Fitting a nanobody to a Frankia HIT domain protein

How does a small protein grip a surface that is part grease and part polar? That is the problem posed by our target, a HIT domain-containing protein from an unclassified Frankia. Its site mixes nonpolar side chains with histidines and loop backbone. Covering the nonpolar parts generally pays, but covering a polar group costs energy unless the binder replaces the water it displaces.

Here is the target, possibly one domain of a longer protein: MRRYAGSVAFTPLNPATRGHTLVVPNRHHEGIWDVDRSTWQGLMGVVHLVAGKLRQELRPDGINIIQSTGEAATQTMFHLHVHLVPRYAGDAMGPIWPTREVHRASP

And here is the starting nanobody: QVQLVETGGGLVQPGGSLRLSCTASGFTVSDQVMTWYRQAPGKQRELVAVIQPGDDGANYTDSVRGRFTISRDNTKNMVYLQMNSLKPEDTAVYYCNVFANSSWGQGTQVTVSS

Here is the predicted structure of the unmutated complex.
Amino acid sequence: MRRYAGSVAFTPLNPATRGHTLVVPNRHHEGIWDVDRSTWQGLMGVVHLVAGKLRQELRPDGINIIQSTGEAATQTMFHLHVHLVPRYAGDAMGPIWPTREVHRASP
Amino acid sequence: QVQLVETGGGLVQPGGSLRLSCTASGFTVSDQVMTWYRQAPGKQRELVAVIQPGDDGANYTDSVRGRFTISRDNTKNMVYLQMNSLKPEDTAVYYCNVFANSSWGQGTQVTVSS
């Protein structure tokens, strides 16, 4: 766990990939609809900083930055959080976009 | 193996108090964001309280702010929810969890009725 101005960053219990990090604001908001712009900007500043540290330390092949608001976006924790998910070729997370229902005709 | 066991629920009159306990095993509560959720019959599970790792920073949904207090005892690896000034609307099964964990315990029933 690391503290930043207005936020904390920590590793979830069941990381999707090596280095998966959550950034959570100190004050409670459910999602993007409830957070004021200034708090959101501060949170994104921390996310950007943490992403740079992950790149330097882990040298992933890519990174996903994911914020989900609402059940339709698969939100299950109704306290605003941002996932930083370092990606590696062949990792267990797989694609984040649908492939089977949209690309059923592929070779 | 991560396990969370909720206890301390029961039947209580409006205005009464209960203290819920969450016994955690398989991880250290002081290193994680810990939460309490509740689910009333026919409703979606909703967040009640959250406590930050390391410094006891706590936050609450508006409906319980000022009445409920989340805390933890790191030496016992436990999380608590002190519920005061209980209302019939607080009737639900209460669950503790670690942040972003998809597995749930059985929960503990709280019933507020005269």
């Amino acid at each position: 766990m690391r503290r930043y101005a207005g936020s904390v960053a920590f590793t979830p219990l069941n990381p999707a990939t090596r280095g998966h990090t959550l950034v959570v604001p100190n004050r409670h908001h459910e999602g993007i609809w409830d957070v004021d712009r200034s708090t959101w900007q501060g949170l994104m500043g921390v996310v950007h900083l943490v992403a740079g540290k992950l790149r330097q330390e882990l040298r992933p092949d890519g990174i996903n930055i994911i914020q989900s608001t609402g059940e339709a976006a698969t939100q299950t924790m109704f306290h605003l959080h941002v996932h930083l998910v370092p990606r590696y070729a062949g990792d267990a997370m797989g694609p984040i976009w649908p492939t089977r229902e949209v690309h059923r005709a592929s070779p | 193996q991560v396990q969370l066991v909720e206890t301390g629920g029961g039947l209580v009159q409006p205005g009464g108090s209960l203290r819920l306990s969450c016994t955690a095993s398989g991880f250290t509560v002081s290193d994680q964001v810990m939460t309490w959720y509740r689910q009333a019959p026919g409703k979606q599970r909703e967040l009640v309280a959250v406590i930050q790792p390391g410094d006891d920073g706590a936050n609450y949904t508006d409906s319980v702010r000022g009445r409920f207090t989340i805390s933890r005892d790191n030496t016992k690896n436990m999380v608590y929810l002190q519920m005061n000034s209980l209302k019939p609307e607080d009737t639900a099964v209460y669950y503790c969890n670690v942040f972003a964990n998809s597995s749930w315990g059985q929960g503990t029933q709280v019933t507020v009725s005269s």

Nothing here has been made or assayed, and every structure and binding outcome is computed. Residues are numbered sequentially along each chain, with no antibody numbering scheme.

At the outset, the binder's CDR1 lies against target F10 and L13, while CDR2 runs past target M1, V8 and the loop from N26 to H28. Binder F99, in CDR3, sits among target F10, L22, V24, M77, H79 and H81, and framework residues help cover target M77 and H79. Each mutant is built on the running best and compared with it.

Mutant 1. V33A with P53K is predicted to make the binder bind worse. Beforehand, V33 in CDR1 rests on target F10 and P53 in CDR2 on target M1. The mutant has no reliable pose, so its contacts are unknown. Trimming one nonpolar side chain could cost packing, and swapping a rigid proline for a charged lysine could disturb the loop, but we cannot separate the two. We keep the starting design.

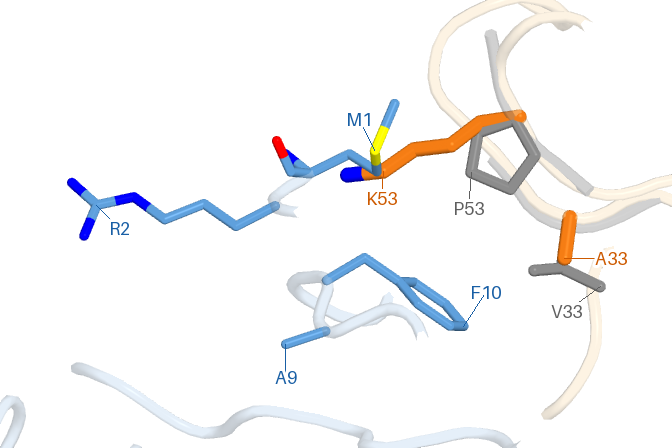
V33A and P53K overlaid on the earlier pose near target M1, R2, A9 and F10, with old side chains gray, new ones orange and target residues blue. Only one of the repeated predictions is pictured each time, with dashes for its possible hydrogen bonds; the text goes by what most predictions agree on, which may be fewer bonds.

Mutant 2. The F27L variant loses predicted affinity. In CDR1, F27 lies against target L13, and with leucine there the complex cannot be placed with confidence. Both side chains are hydrophobic, so the ring's size or shape may matter, either for reaching the target or for supporting its own loop. We keep F27.

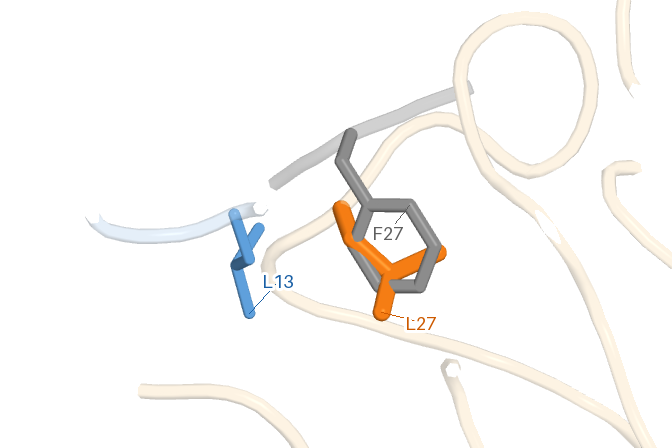
F27L beside target L13.

Mutant 3. If we apply P53L, predicted binding stays about level. The leucine keeps the proline's contact with target M1, adds target V8 and F10, and makes a backbone hydrogen bond to target R3. Meanwhile, binder Q32 comes off target L13. A gain in one loop may be offset by a loss in another, and the running best is unchanged.

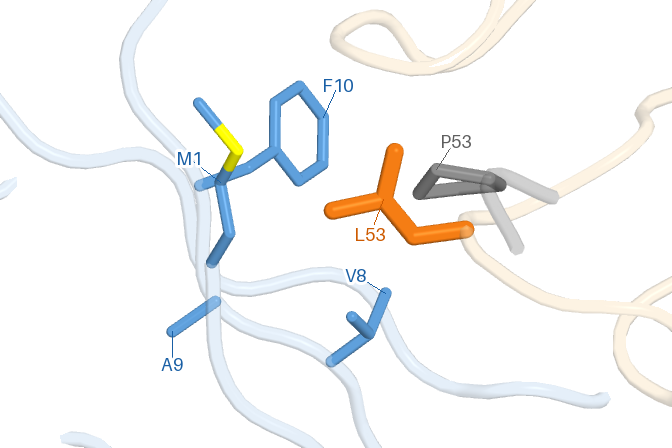
P53L with target M1, V8, A9 and F10.

Mutant 4. Predicted binding improves after F99L. The smaller CDR3 side chain keeps target M77, H79 and H81 but gives up F10, L22 and V24, which hardly explains a gain. Look elsewhere, though: binder Q52 now hydrogen-bonds to the backbone of target P25, binder P53 reaches target F10, and binder N97 meets target M77. Perhaps leucine lets this particular binder settle more comfortably. It becomes the running best.

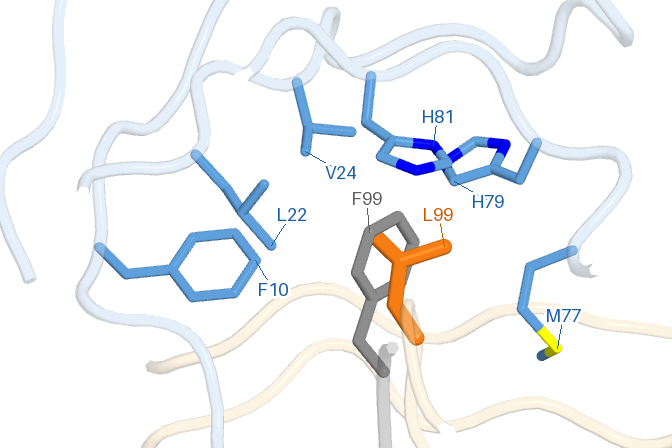
F99L among target F10, L22, V24, M77, H79 and H81.

Mutant 5. Together, V98T, L99R and A100V make the binder far worse in the prediction. Before the change, V98 touches target L13, L99 sits against target M77, H79 and H81, and A100 grazes target L22 and M77. Afterward, no dependable pose emerges. Burying arginine's charge in this recess is plausibly costly, though either neighboring mutation could contribute. We drop all three.

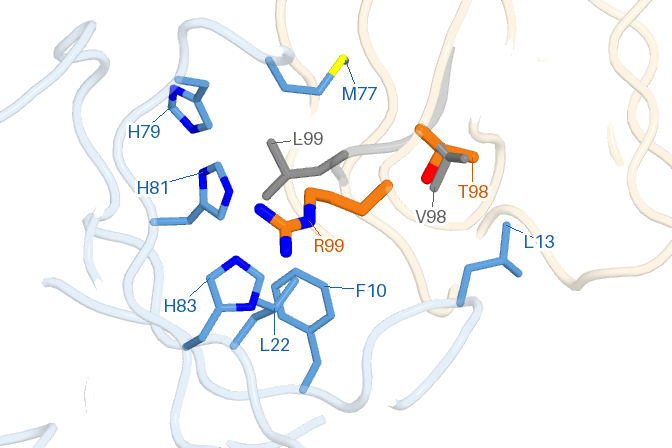
L99R and V98T overlaid on the earlier pose, near target F10, L13, L22, M77, H79 and H81.

Mutant 6. The variant carrying G57T and N97L gains predicted affinity. In CDR2, G57 has no lasting contact, and threonine just brushes target N26. In CDR3, leucine lies against target M77 as asparagine did, while binder W104 loses its contact with that methionine. Leucine seems a natural partner for methionine, and threonine may stiffen its loop, but neither is tested alone. Both enter the running best.

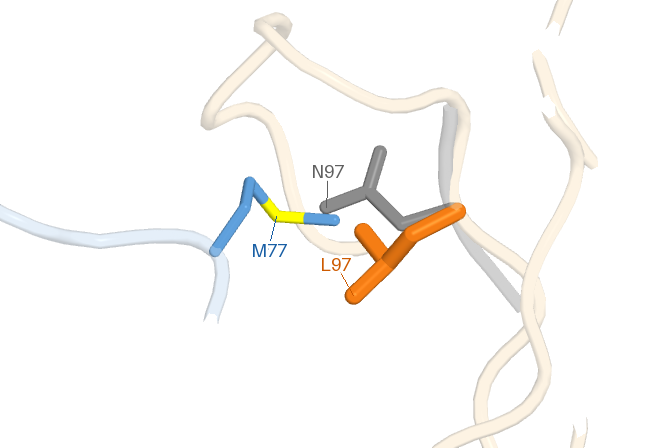
N97L beside target M77.

Mutant 7. If Q32K is introduced, binding is expected to fall. In the running best, this CDR1 glutamine lies on target F10 and L13 and hydrogen-bonds to the backbone of target T11. Lysine keeps the hydrogen bond and F10 but lets go of L13, and binder P53 slips off target F10. A neutral amide seems to fit this nonpolar stretch better than a charged tip, so Q32 stays.

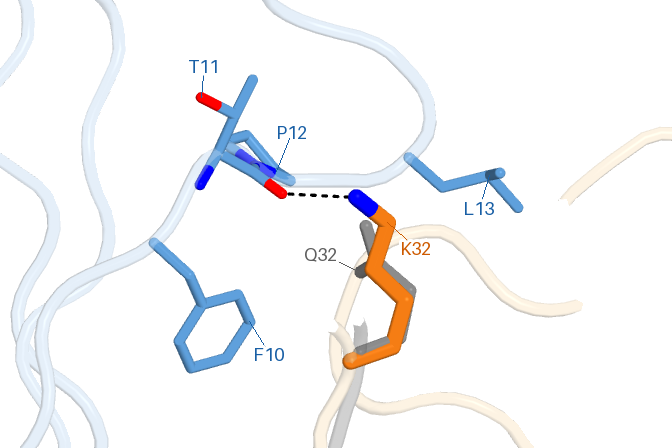
Q32K along target F10, T11, P12 and L13.

Mutant 8. Modelled binding deteriorates sharply after F27Y and Q32M. Both original CDR1 residues touch target L13, and the mutant yields no trustworthy pose. Tyrosine adds a hydroxyl beside a nonpolar contact, while methionine removes the amide beside the target's T11 backbone. Either could be responsible, and neither is kept.

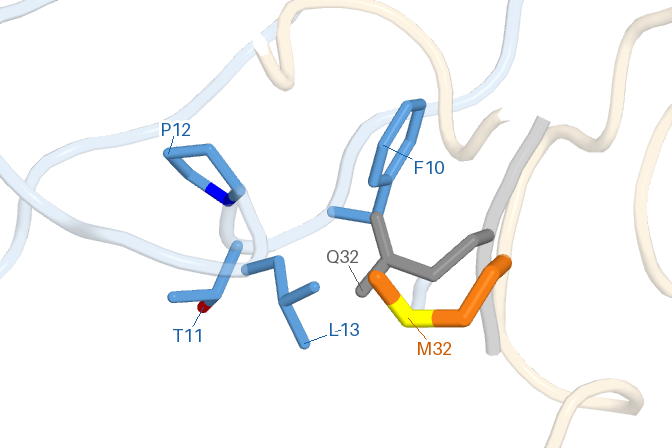
Q32M along target F10, T11, P12 and L13.

Mutant 9. Combining Q32V, V50H and A100L leaves the binder predicted to bind much worse. Valine shortens the side chain that runs along target F10, T11 and L13. Histidine replaces the small CDR2 valine against target H79, and leucine enlarges an alanine that skims target P12, L22 and M77. Lost reach and crowding are both plausible, but without a credible pose we cannot choose. The running best stands.

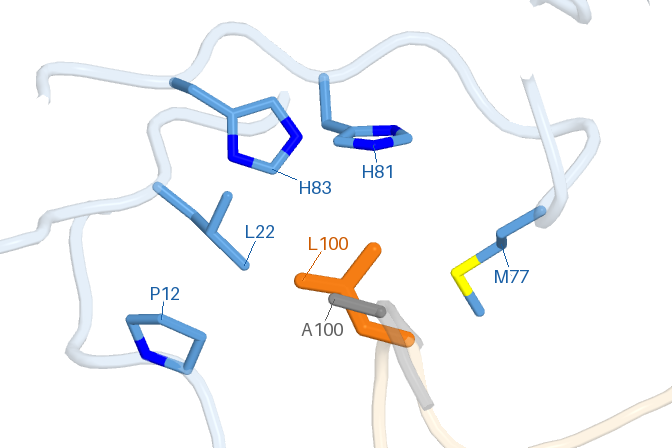
A100L near target P12, L22, M77, H81 and H83.

Mutant 10. The variant with Q52L and L97N roughly keeps its predicted affinity. In CDR2, Q52 hydrogen-bonds to target N26 and to the backbone of target P25, whereas leucine simply leans on N26. Position 97 touches target M77 either way. Those hydrogen bonds may be dispensable, or the two mutations may cancel. We carry neither forward from this mutant.

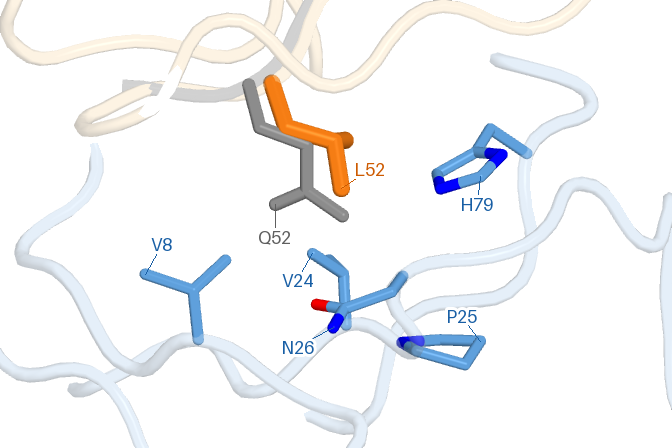
Q52L near target V8, V24, P25, N26 and H79.

Mutant 11. If we make D31N, computed binding stays essentially flat. Aspartate and asparagine both only graze target F10 from CDR1. The charge at this peripheral position seems to matter little, and the running best is unchanged.

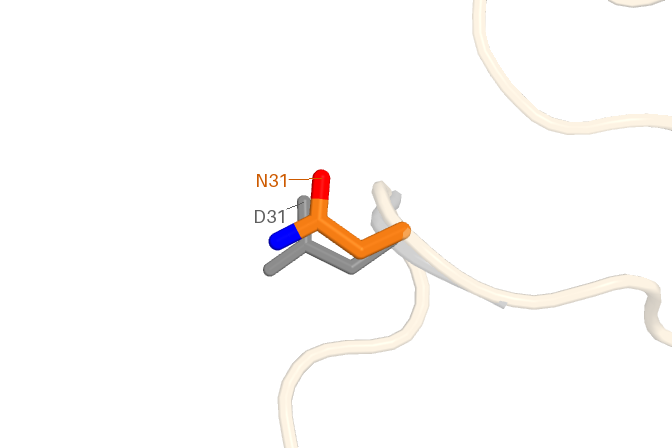
D31N, with no target residue near enough to be drawn.

Mutant 12. Predicted binding improves after D31L, Q52L and N59S. L31 remains peripheral, brushing target F10 and T11. L52 trades the glutamine's hydrogen bonds for packing against target V8 and N26. In CDR2, S59 keeps the asparagine's contacts with target R27 and H28 and its bond to the H28 backbone, but loses the bond to the N26 backbone. Binder V2 also leaves target L13. Covering the nonpolar V8 may help, although the credit belongs to the set, which becomes the running best.

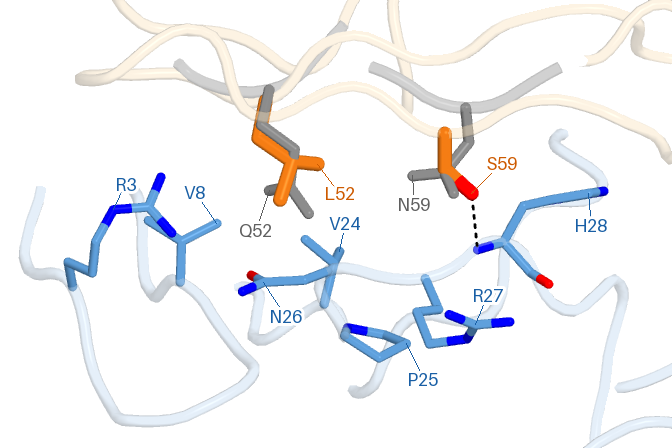
Q52L and N59S near target V8, V24, P25, N26, R27 and H28.

Mutant 13. Q32W with L52I makes predicted binding far weaker. The mutant has no reliable pose to show what replaces Q32 along target F10, T11 and L13, or L52 against target V8 and N26. Tryptophan is much bulkier than glutamine, and isoleucine branches closer to the backbone than leucine, so either may fit badly. Both are discarded.

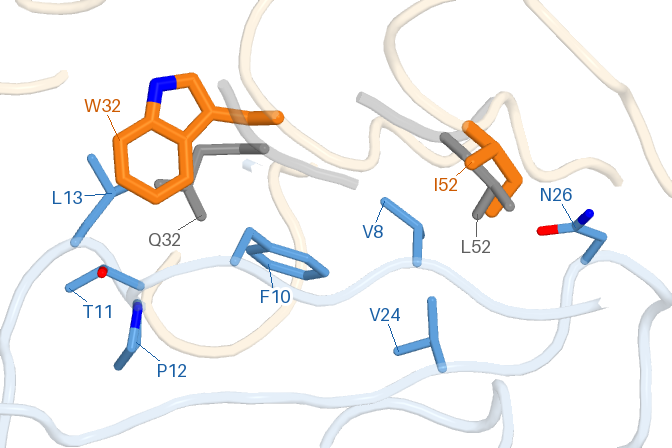
Q32W and L52I near target V8, F10, T11, L13, V24 and N26.

Mutant 14. The L99F variant gains predicted affinity. Leucine at this stage touches only target M77 and H81, while phenylalanine also reaches target F10, L22, V24 and H79. The ring appears to fill the recess more completely. Yet the opposite swap helped in mutant 4, so size alone cannot be the rule, and the intervening mutations have presumably changed which residue fits. F99 returns to the running best.

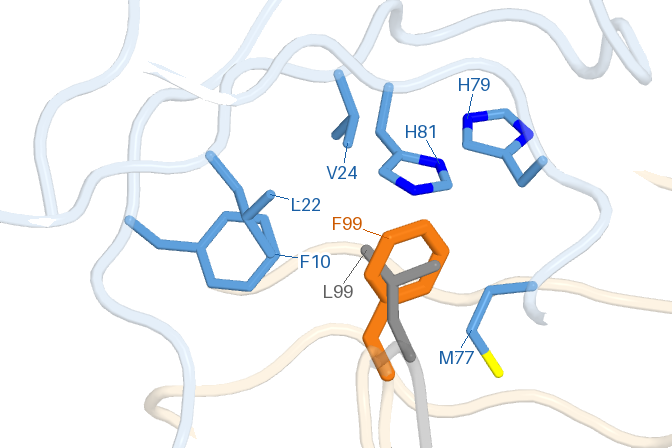
L99F among target F10, L22, V24, M77, H79 and H81.

Mutant 15. If V29I and V33A are applied, predicted binding rises greatly. Locally, little explains it: position 29 in CDR1 has no persistent target contact before or after, and position 33 still touches target F10. Farther off, binder Y37 gains a hydrogen bond to the backbone of target T76, and binder L47 meets target H79. Binder S59 switches its backbone partner from target H28 to N26, while binder D55 loses packing on target R3 and binder F99 leaves target F10. This suggests the whole nanobody reseats. V33A also appeared in mutant 1, so its partner mutation or the background evidently matters. Both mutations join the running best.

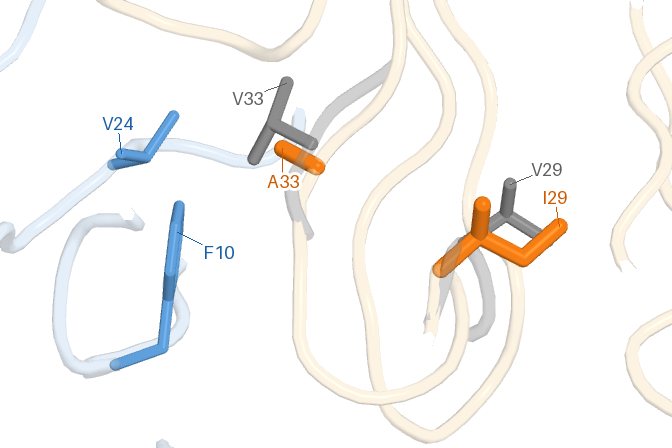
V33A and V29I, with target F10 and V24.

Mutant 16. Computed binding deteriorates severely after A33I and F99K. Isoleucine extends beyond target F10 to M77 and H79. Lysine holds target M77 and H81 but abandons L22, V24 and H79. Binder P53 gains a backbone hydrogen bond to target R3, but binder Y37, L47 and L52 lose their packing on target M77, H79 and V24, respectively. A charge in the recess, extra bulk beside it, or both may be prying the surfaces apart. We keep neither.

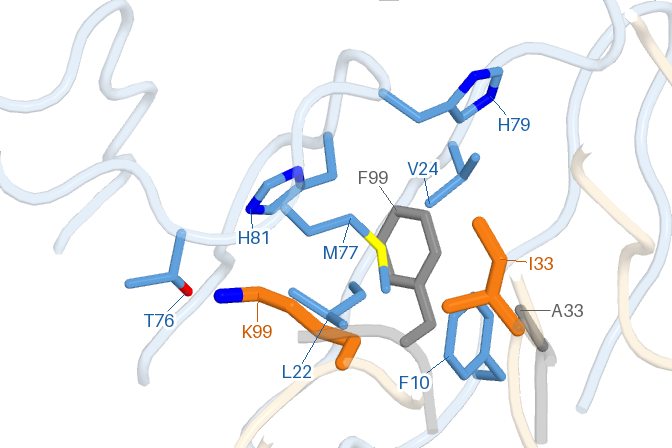
F99K and A33I near target F10, L22, V24, M77, H79 and H81.

Mutant 17. F99S with A100P is predicted to make the binder bind worse. Of the ring's partners, serine retains only target M77. Proline presses on target L22 and M77, which alanine only skimmed, and gains a backbone hydrogen bond to target T76. However, binder T35 and Y37 come off target M77, and binder L47 off target H79. The new contacts probably cannot make up for an emptied recess, though proline may also distort CDR3. The running best stands.

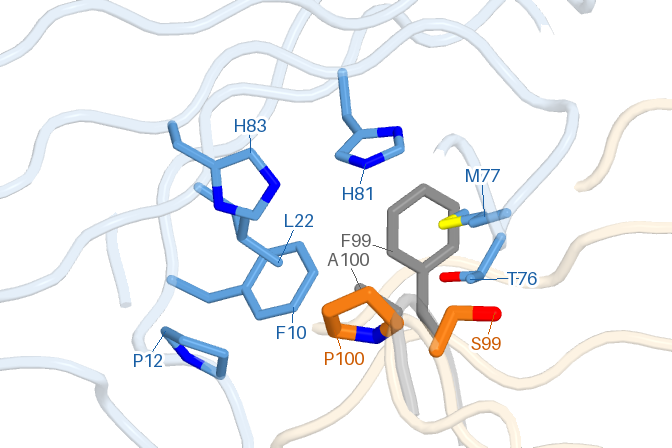
F99S and A100P near target F10, L22, T76, M77 and H81.

The overall best is therefore mutant 15, which has a confidently modelled interface and is predicted to bind far better than the start. It carries V29I, D31L, V33A, Q52L, G57T, N59S and N97L.

Its sequence is: QVQLVETGGGLVQPGGSLRLSCTASGFTISLQAMTWYRQAPGKQRELVAVILPGDDTASYTDSVRGRFTISRDNTKNMVYLQMNSLKPEDTAVYYCLVFANSSWGQGTQVTVSS

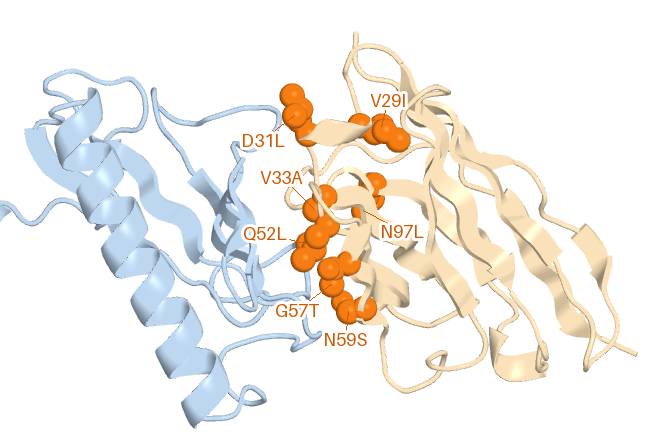
The whole final complex, with the target pale blue, the binder pale orange and side chains that differ from the start as orange spheres.

So what does this target want? The predictions favor a substantial hydrophobic side chain at binder position 99, in the recess formed by target L22, V24, M77, H79 and H81. Phenylalanine suits the later background and leucine the starting one. Around it, binder T35, Y37, L47 and V50 cover target M77, H28 and H79, and Y37 hydrogen-bonds to the backbone of target T76 and F78.

In CDR1, the predictions favor phenylalanine at 27 against target L13, and glutamine at 32, which packs there while bonding to the backbone of target T11 and L13. A small alanine at 33 against target F10 is favored in company with binder I29. In CDR2, the best design uses nonpolar L52 and P53 over target V8 and its neighbors, D55 in a salt bridge with target R3, and small polar T57 and S59 along the target's N26 loop.

The predictions argue against shrinking F27 to leucine or replacing Q32. They also disfavor charged or small polar residues at 99, though these appear only alongside other mutations. Finally, they warn against judging a side chain by its own contacts, since a local gain can come with lost packing elsewhere.